Designing a minibinder against BLOC-1-related complex subunit 7

Our target, from Cotesia, is BLOC-1-related complex subunit 7, or possibly one domain of it: MQQPTKRMKTSDSHLNAIASSIEAIGHLVKSIGQTHDYFLRVNKLVVKHVRDQEESKVALNLSTVDTNEP

We start from this 88-residue minibinder: SDDDDDDDDRRRRNILTLIEDINESIERRVKRTKKLISRARAALSAAADDDDDNAKKLRRRLDRLSAQVHRIESELEILKEILKSLLS

Predicted complex (target, then binder):
């Protein structure tokens, strides 16, 4: 068995094209990850704000129940 | 007798809807990227044997990219459940 695959470089040229496509995919994944990381932080802040707002509503409602007495 | 409570509820729902739209946009990009990874895997399998050292390196990189994409996808699903809870 000989090593003729060096001159059958069609697969190497094809592999180079595939490698370029994988590089482009890597850039897309990095971009998606950075975008997602940013909005994950925003989502956590929004969730905290909504929960804090609901706790204030509950506290206010408990206070107003007593003031409705005749 | 302000309308501050109604405005706050409207702003809250608008913010949550915007976050939902952004998450859907990210999800669409994830879905397209998964398709590209699948096509690159198929092209790689057609172009080289599994024991080709260059192909092994490229396959390993594709596997790492796929894992990152799936991790983002899983985090998006968790956020969707949180948003669903906040909107219900």
């Amino acid at each position: 068995m000989q090593q003729p695959t060096k001159r059958m470089k069609t697969s190497d040229s094809h592999l180079n094209a595939i490698a370029s496509s994988i590089e482009a995919i890597g850039h897309l994944v990095k971009s998606i990850g950075q975008t997602h990381d940013y909005f994950l932080r925003v989502n956590k802040l929004v969730v905290k704000h909504v929960r804090d707002q609901e706790e204030s509503k509950v506290a206010l409602n408990l206070s107003t129940v007593d003031t409705n007495e005749p | 007798s302000d309308d501050d409570d109604d405005d706050d509820d409207r702003r809250r729902r608008n913010i949550l809807t915007l976050i939902e739209d952004i998450n859907e946009s990210i999800e669409r990009r994830v879905k397209r990227t998964k398709k590209l990874i699948s096509r690159a895997r198929a092209a790689l399998s057609a172009a080289a044997d599994d024991d080709d050292d260059n192909a092994k390196k490229l396959r390993r990189r594709l596997d790492r990219l796929s894992a990152q994409v799936h991790r983002i996808e899983s985090e998006l699903e968790i956020l969707k459940e949180i948003l669903k809870s906040l909107l219900s």

The site is a long helical stretch of the target, from about S11 to K57. It presents hydrophobic side chains such as I18, I22, I25, V29, I32, F39 and V46, with polar ones such as E23, H36 and E54 along the way. The binder lays two helices, joined by a loop, against it. All the structures and binding effects we look at are computed, and it would take experiments to confirm them.

Round 1. We begin with D52->E in the binder's loop, where the aspartate only grazes target L15. Introduced into the binder, it leaves predicted affinity about the same, so we keep the starting design. E52 makes no steady contact, and nearby, binder D50 picks up target S11 while binder A48 loses target L15. This position seems peripheral.

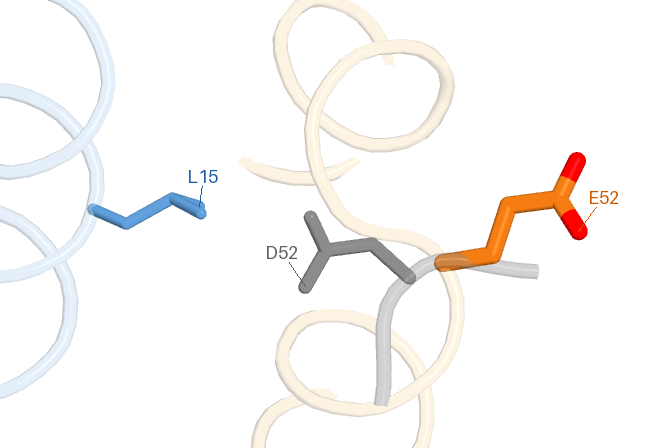
D52->E beside target L15, with the old side chain in gray, the new one in orange and the target's residues in blue. The close-ups each come from a single predicted structure, whose polar contacts are dashed; the discussion ignores those that don't recur across predictions.

Round 2. Next is I19->L in the first helix, where the isoleucine rests on target V46. So, the variant versus the running best: the variant is predicted to bind tighter, and we carry it forward. Leucine keeps V46 and reaches target F39, as binder I26 and L79 now do too. Moving the branch away from the backbone probably lets these side chains gather around the aromatic ring.

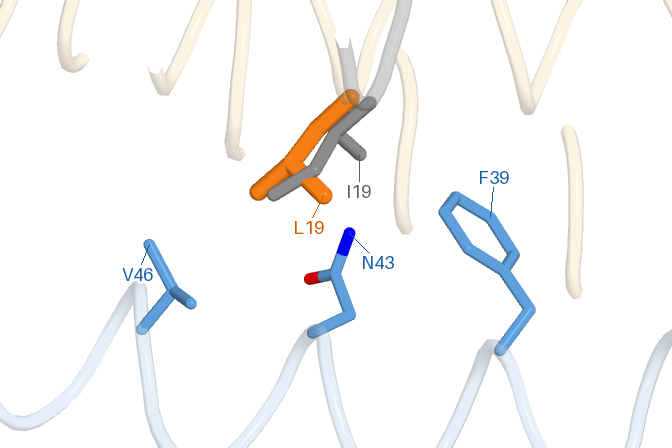
I19->L with target F39, N43 and V46.

Round 3. Here we combine R12->F, L65->V and L86->Y. R12 touches target V50 and forms a salt bridge with E54, though it sits near the like-charged K57. L65 covers target I25, G26 and V29, and L86 meets target V47. This variant will presumably bind far more weakly than the running best, so we drop it. F12 lies against target V46 and V50 without the salt bridge, V65 reaches only V29, and Y86 keeps V47. Binder D9 also loses a salt bridge to target K57. This round alone cannot apportion the blame.

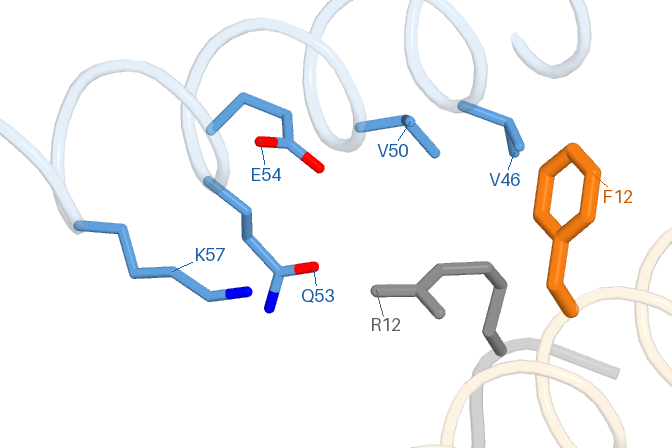
R12->F with target V46, V50, Q53, E54 and K57.

Round 4. Late in the first helix, L44 sits against target I18. When you put L44->Q into the binder, predicted affinity falls sharply, and the leucine stays. Glutamine still touches I18, but its polar amide is likely a poor substitute for hydrocarbon there.

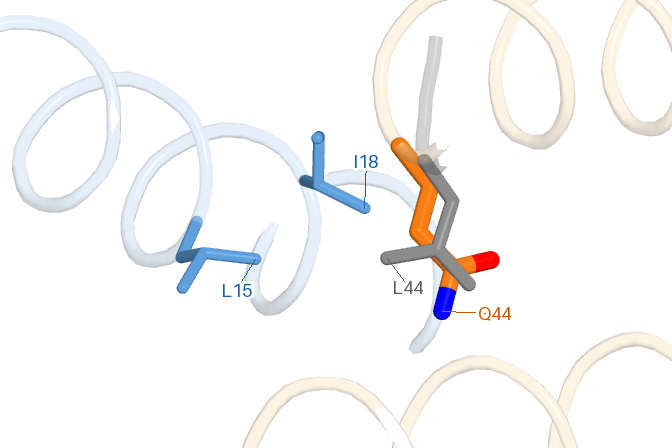
L44->Q with target L15 and I18.

Round 5. In the second helix, I72->H replaces a residue lying against target I32 and H36. This substitution gives a modelled affinity that is badly compromised, and we discard it. Histidine keeps I32 but trades H36 for G33. Elsewhere, the first helix gains contacts with target T35, V42 and V46, while binder D9 and L86 lose target K57 and V47. A rigid, polar ring may fit poorly enough to shift the whole binder.

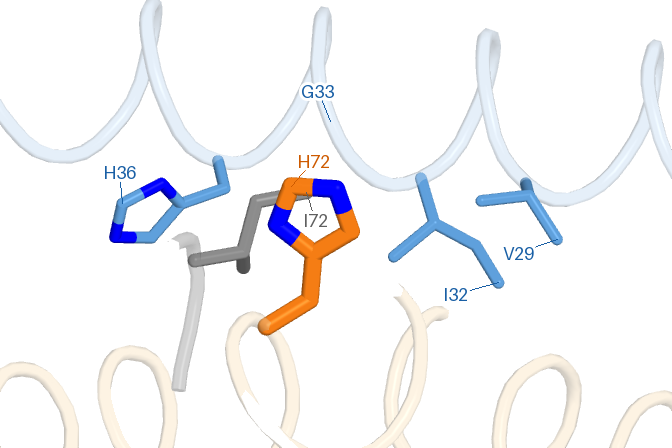
I72->H with target V29, I32, G33 and H36.

Round 6. Now take R29->L in the first helix, where the arginine leans on target I32. Variant versus running best: they are predicted to bind about equally, so R29 stays. Leucine also meets I32, which suggests that either side chain supplies enough hydrocarbon.

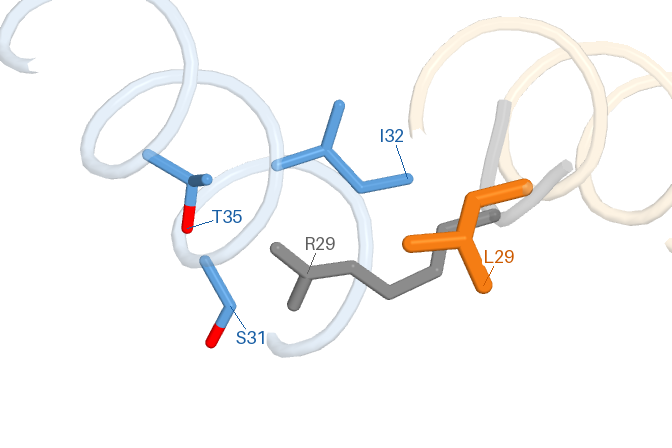
R29->L with target S31, I32 and T35.

Round 7. L76->M changes a second-helix leucine that contacts target H36 and F39. The variant is expected to bind more weakly than the running best, and we set it aside. Methionine loses F39 and only brushes H36, perhaps because its slender, flexible chain fills the space less well.

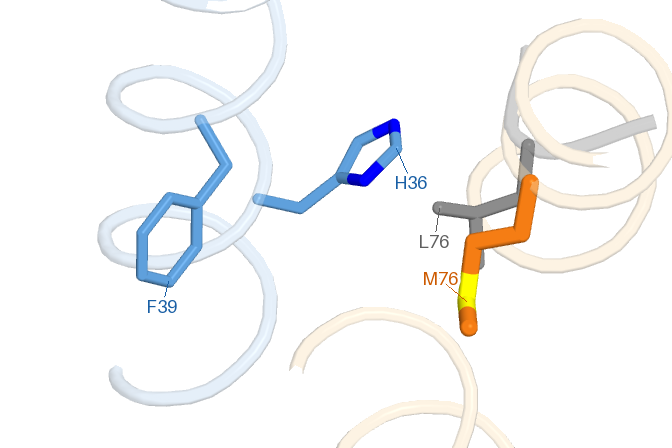
L76->M with target H36 and F39.

Round 8. Along the second helix we combine L58->M, Q68->W and L86->F. The old residues touch target A19 and I22, target V29, and target V47, respectively. When you put these in, computed affinity falls, so none is kept. Those contacts survive, M58 adds target I18 and W68 adds target K30, although binder D9 loses its salt bridge. Touching more residues need not mean a better fit, and we cannot single out one substitution.

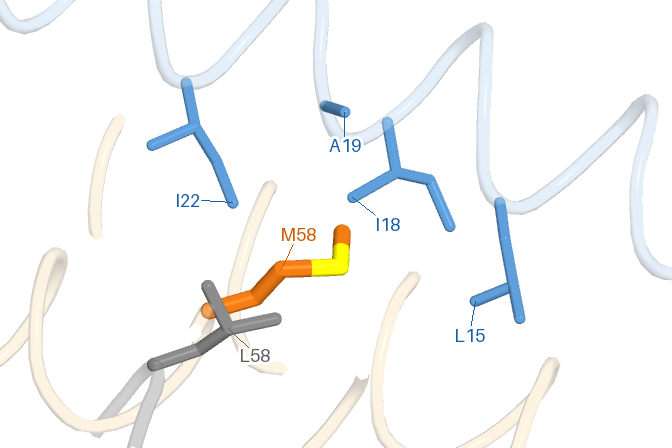
L58->M with target L15, I18, A19 and I22.

Round 9. Back in the first helix, L36 rests on target I25. Introduced into the binder, L36->I lowers predicted affinity, so we keep leucine. Isoleucine still meets I25, and the distant salt bridge from binder D9 disappears. The local contacts don't explain the result, though branching near the backbone may suit this spot less well.

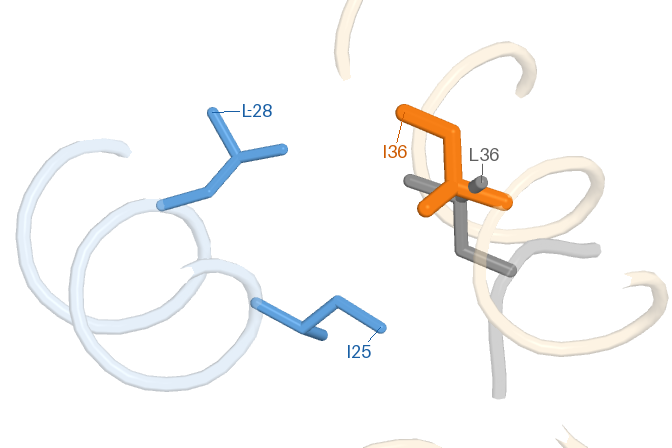
L36->I with target I25 and L28.

Round 10. We try R12->E, I22->L and L86->R together. R12 engages target V50 and E54, binder I22 touches target F39, and L86 touches target V47. Set against the running best, the variant binds more weakly in the prediction, and we leave it behind. E12 only skims target V50 and Q53, and the salt bridges to E54 and K57 both go. L22 keeps F39, R86 shifts to V50, and binder L19 adds target V42. Putting an acid near E54 plausibly hurts, but that change is not isolated.

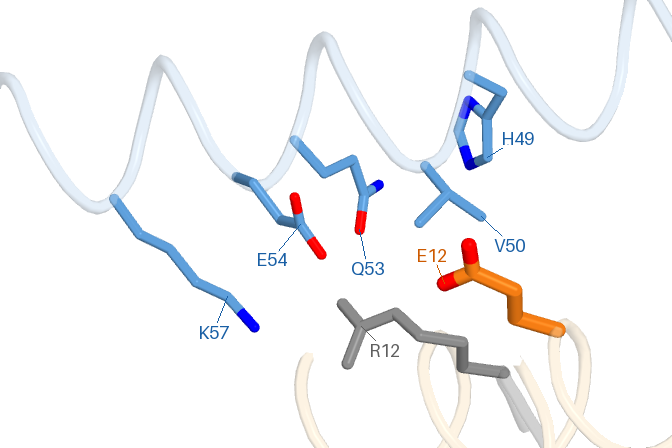
R12->E with target H49, V50, Q53, E54 and K57.

Round 11. Now we see L65->V alone, replacing the leucine that spans target I25, G26 and V29. The variant is predicted to bind far more weakly than the running best, and we reject it. Valine holds only V29. Glycine has no side chain, so G26 probably leaves a hollow that valine is too short to fill. This substitution could be enough to account for round 3.

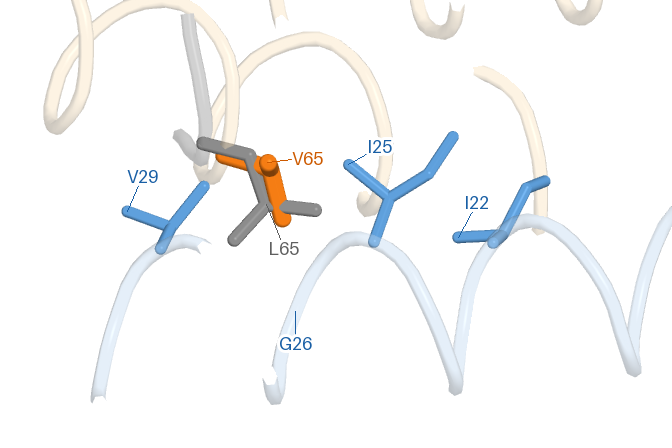
L65->V with target I22, I25, G26 and V29.

Round 12. A43, late in the first helix, touches target I18. When you put A43->Q into the binder, predicted affinity rises, and we have a new running best. The partner is still I18, so the contacts offer no clear reason, though the longer side chain may cover more of it. Notice the contrast with position 44: here glutamine replaces a mere methyl group, whereas there it replaces a leucine.

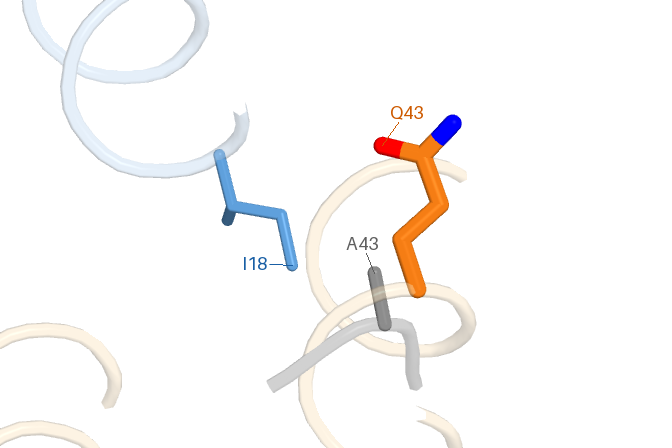
A43->Q with target I18.

Round 13. Early in the second helix, N54 makes only glancing contact with target L15. Introducing N54->R gives a computed affinity that is roughly conserved, and the running best stands. Arginine settles against L15 and hydrogen bonds to target N16, but the cost of ordering a long side chain may offset those gains.

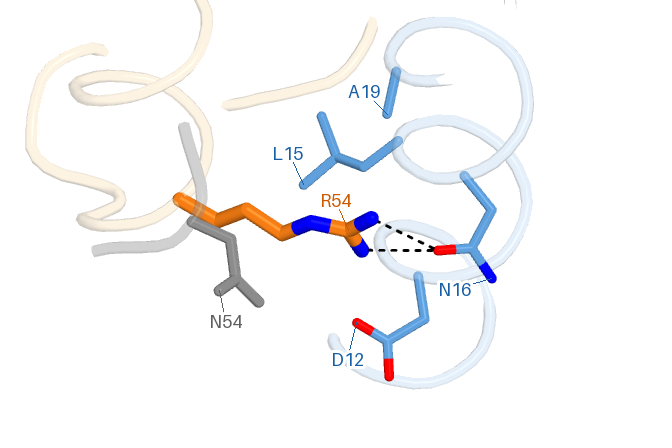
N54->R with target D12, L15, N16 and A19.

Round 14. Toward the other end of that helix comes L83->I, where leucine lightly touches target N43 and V47. So, variant versus running best: they are modelled to bind about the same, and L83 stays. Isoleucine grazes only N43, while binder L76 gains contact with target F39. Position 83 probably lies at the rim of the interface.

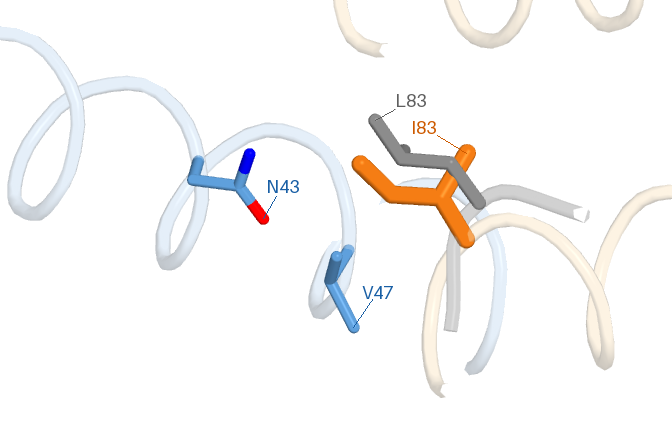
L83->I with target N43 and V47.

Round 15. We combine N54->R, V69->L and E75->S in the second helix. N54 brushes target L15, V69 sits on target V29, and E75 both leans on and hydrogen bonds to target H36. This variant is expected to bind more strongly than the running best, so all three go forward. R54 engages target L15 and N16, with a hydrogen bond to the latter, and L69 adds target I32. S75 keeps both interactions with H36, and binder L76 picks up target F39. Since N54->R alone changes little, the gain likely involves one or both of the others.

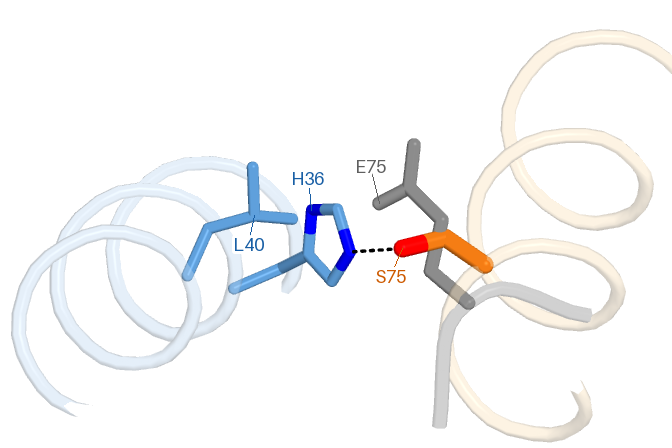
E75->S with target H36 and L40.

Round 16. In the first helix, N23 lies against target F39. When you put N23->A into the binder, predicted affinity holds, and we stay with asparagine. Alanine still touches F39, so the amide appears to add little.

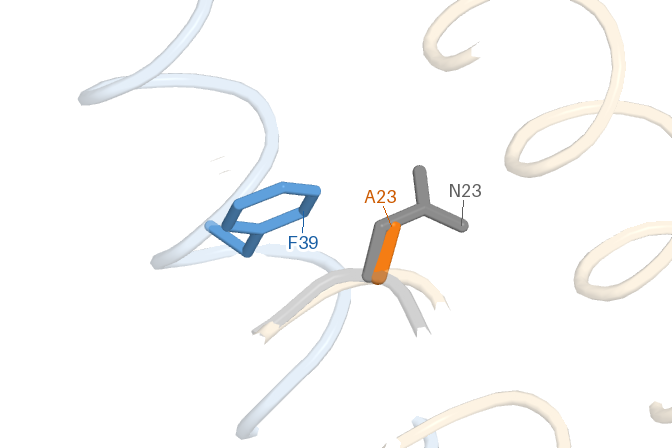
N23->A with target F39.

The best design overall comes from round 15. It carries I19->L, A43->Q, N54->R, V69->L and E75->S, and it is predicted to bind far better than the start, with a confidently modelled interface.

Here is its sequence: SDDDDDDDDRRRRNILTLLEDINESIERRVKRTKKLISRARAQLSAAADDDDDRAKKLRRRLDRLSAQLHRIESSLEILKEILKSLLS

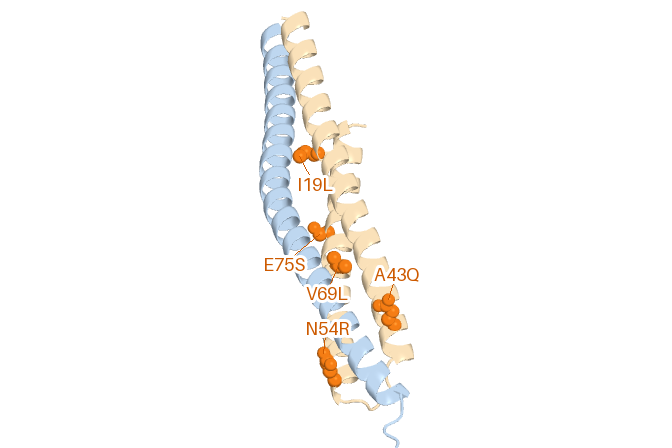
The whole final complex, with the target in pale blue, the binder in pale orange and the side chains that differ from the start as orange spheres.

So what does this target want? The predictions favor aliphatic side chains of well-matched length and shape along its hydrophobic face. On the binder, that means leucine at 44 against target I18, at 36 against I25, at 65 over G26 and V29, and at 19 and 76 around F39, with isoleucine at 72 against I32 and H36. They also favor glutamine at binder position 43, and R54, L69 and S75 as a set. The best design has salt bridges from binder D9 and R12 to target K57 and E54, though their value is never tested alone.

Binder positions 23, 29, 52 and 83 tolerate the substitutions we tried. What the predictions argue against is shortening L65, putting polar groups at 44 or 72, and assuming that similar hydrophobic residues are interchangeable, particularly at 36 and 76.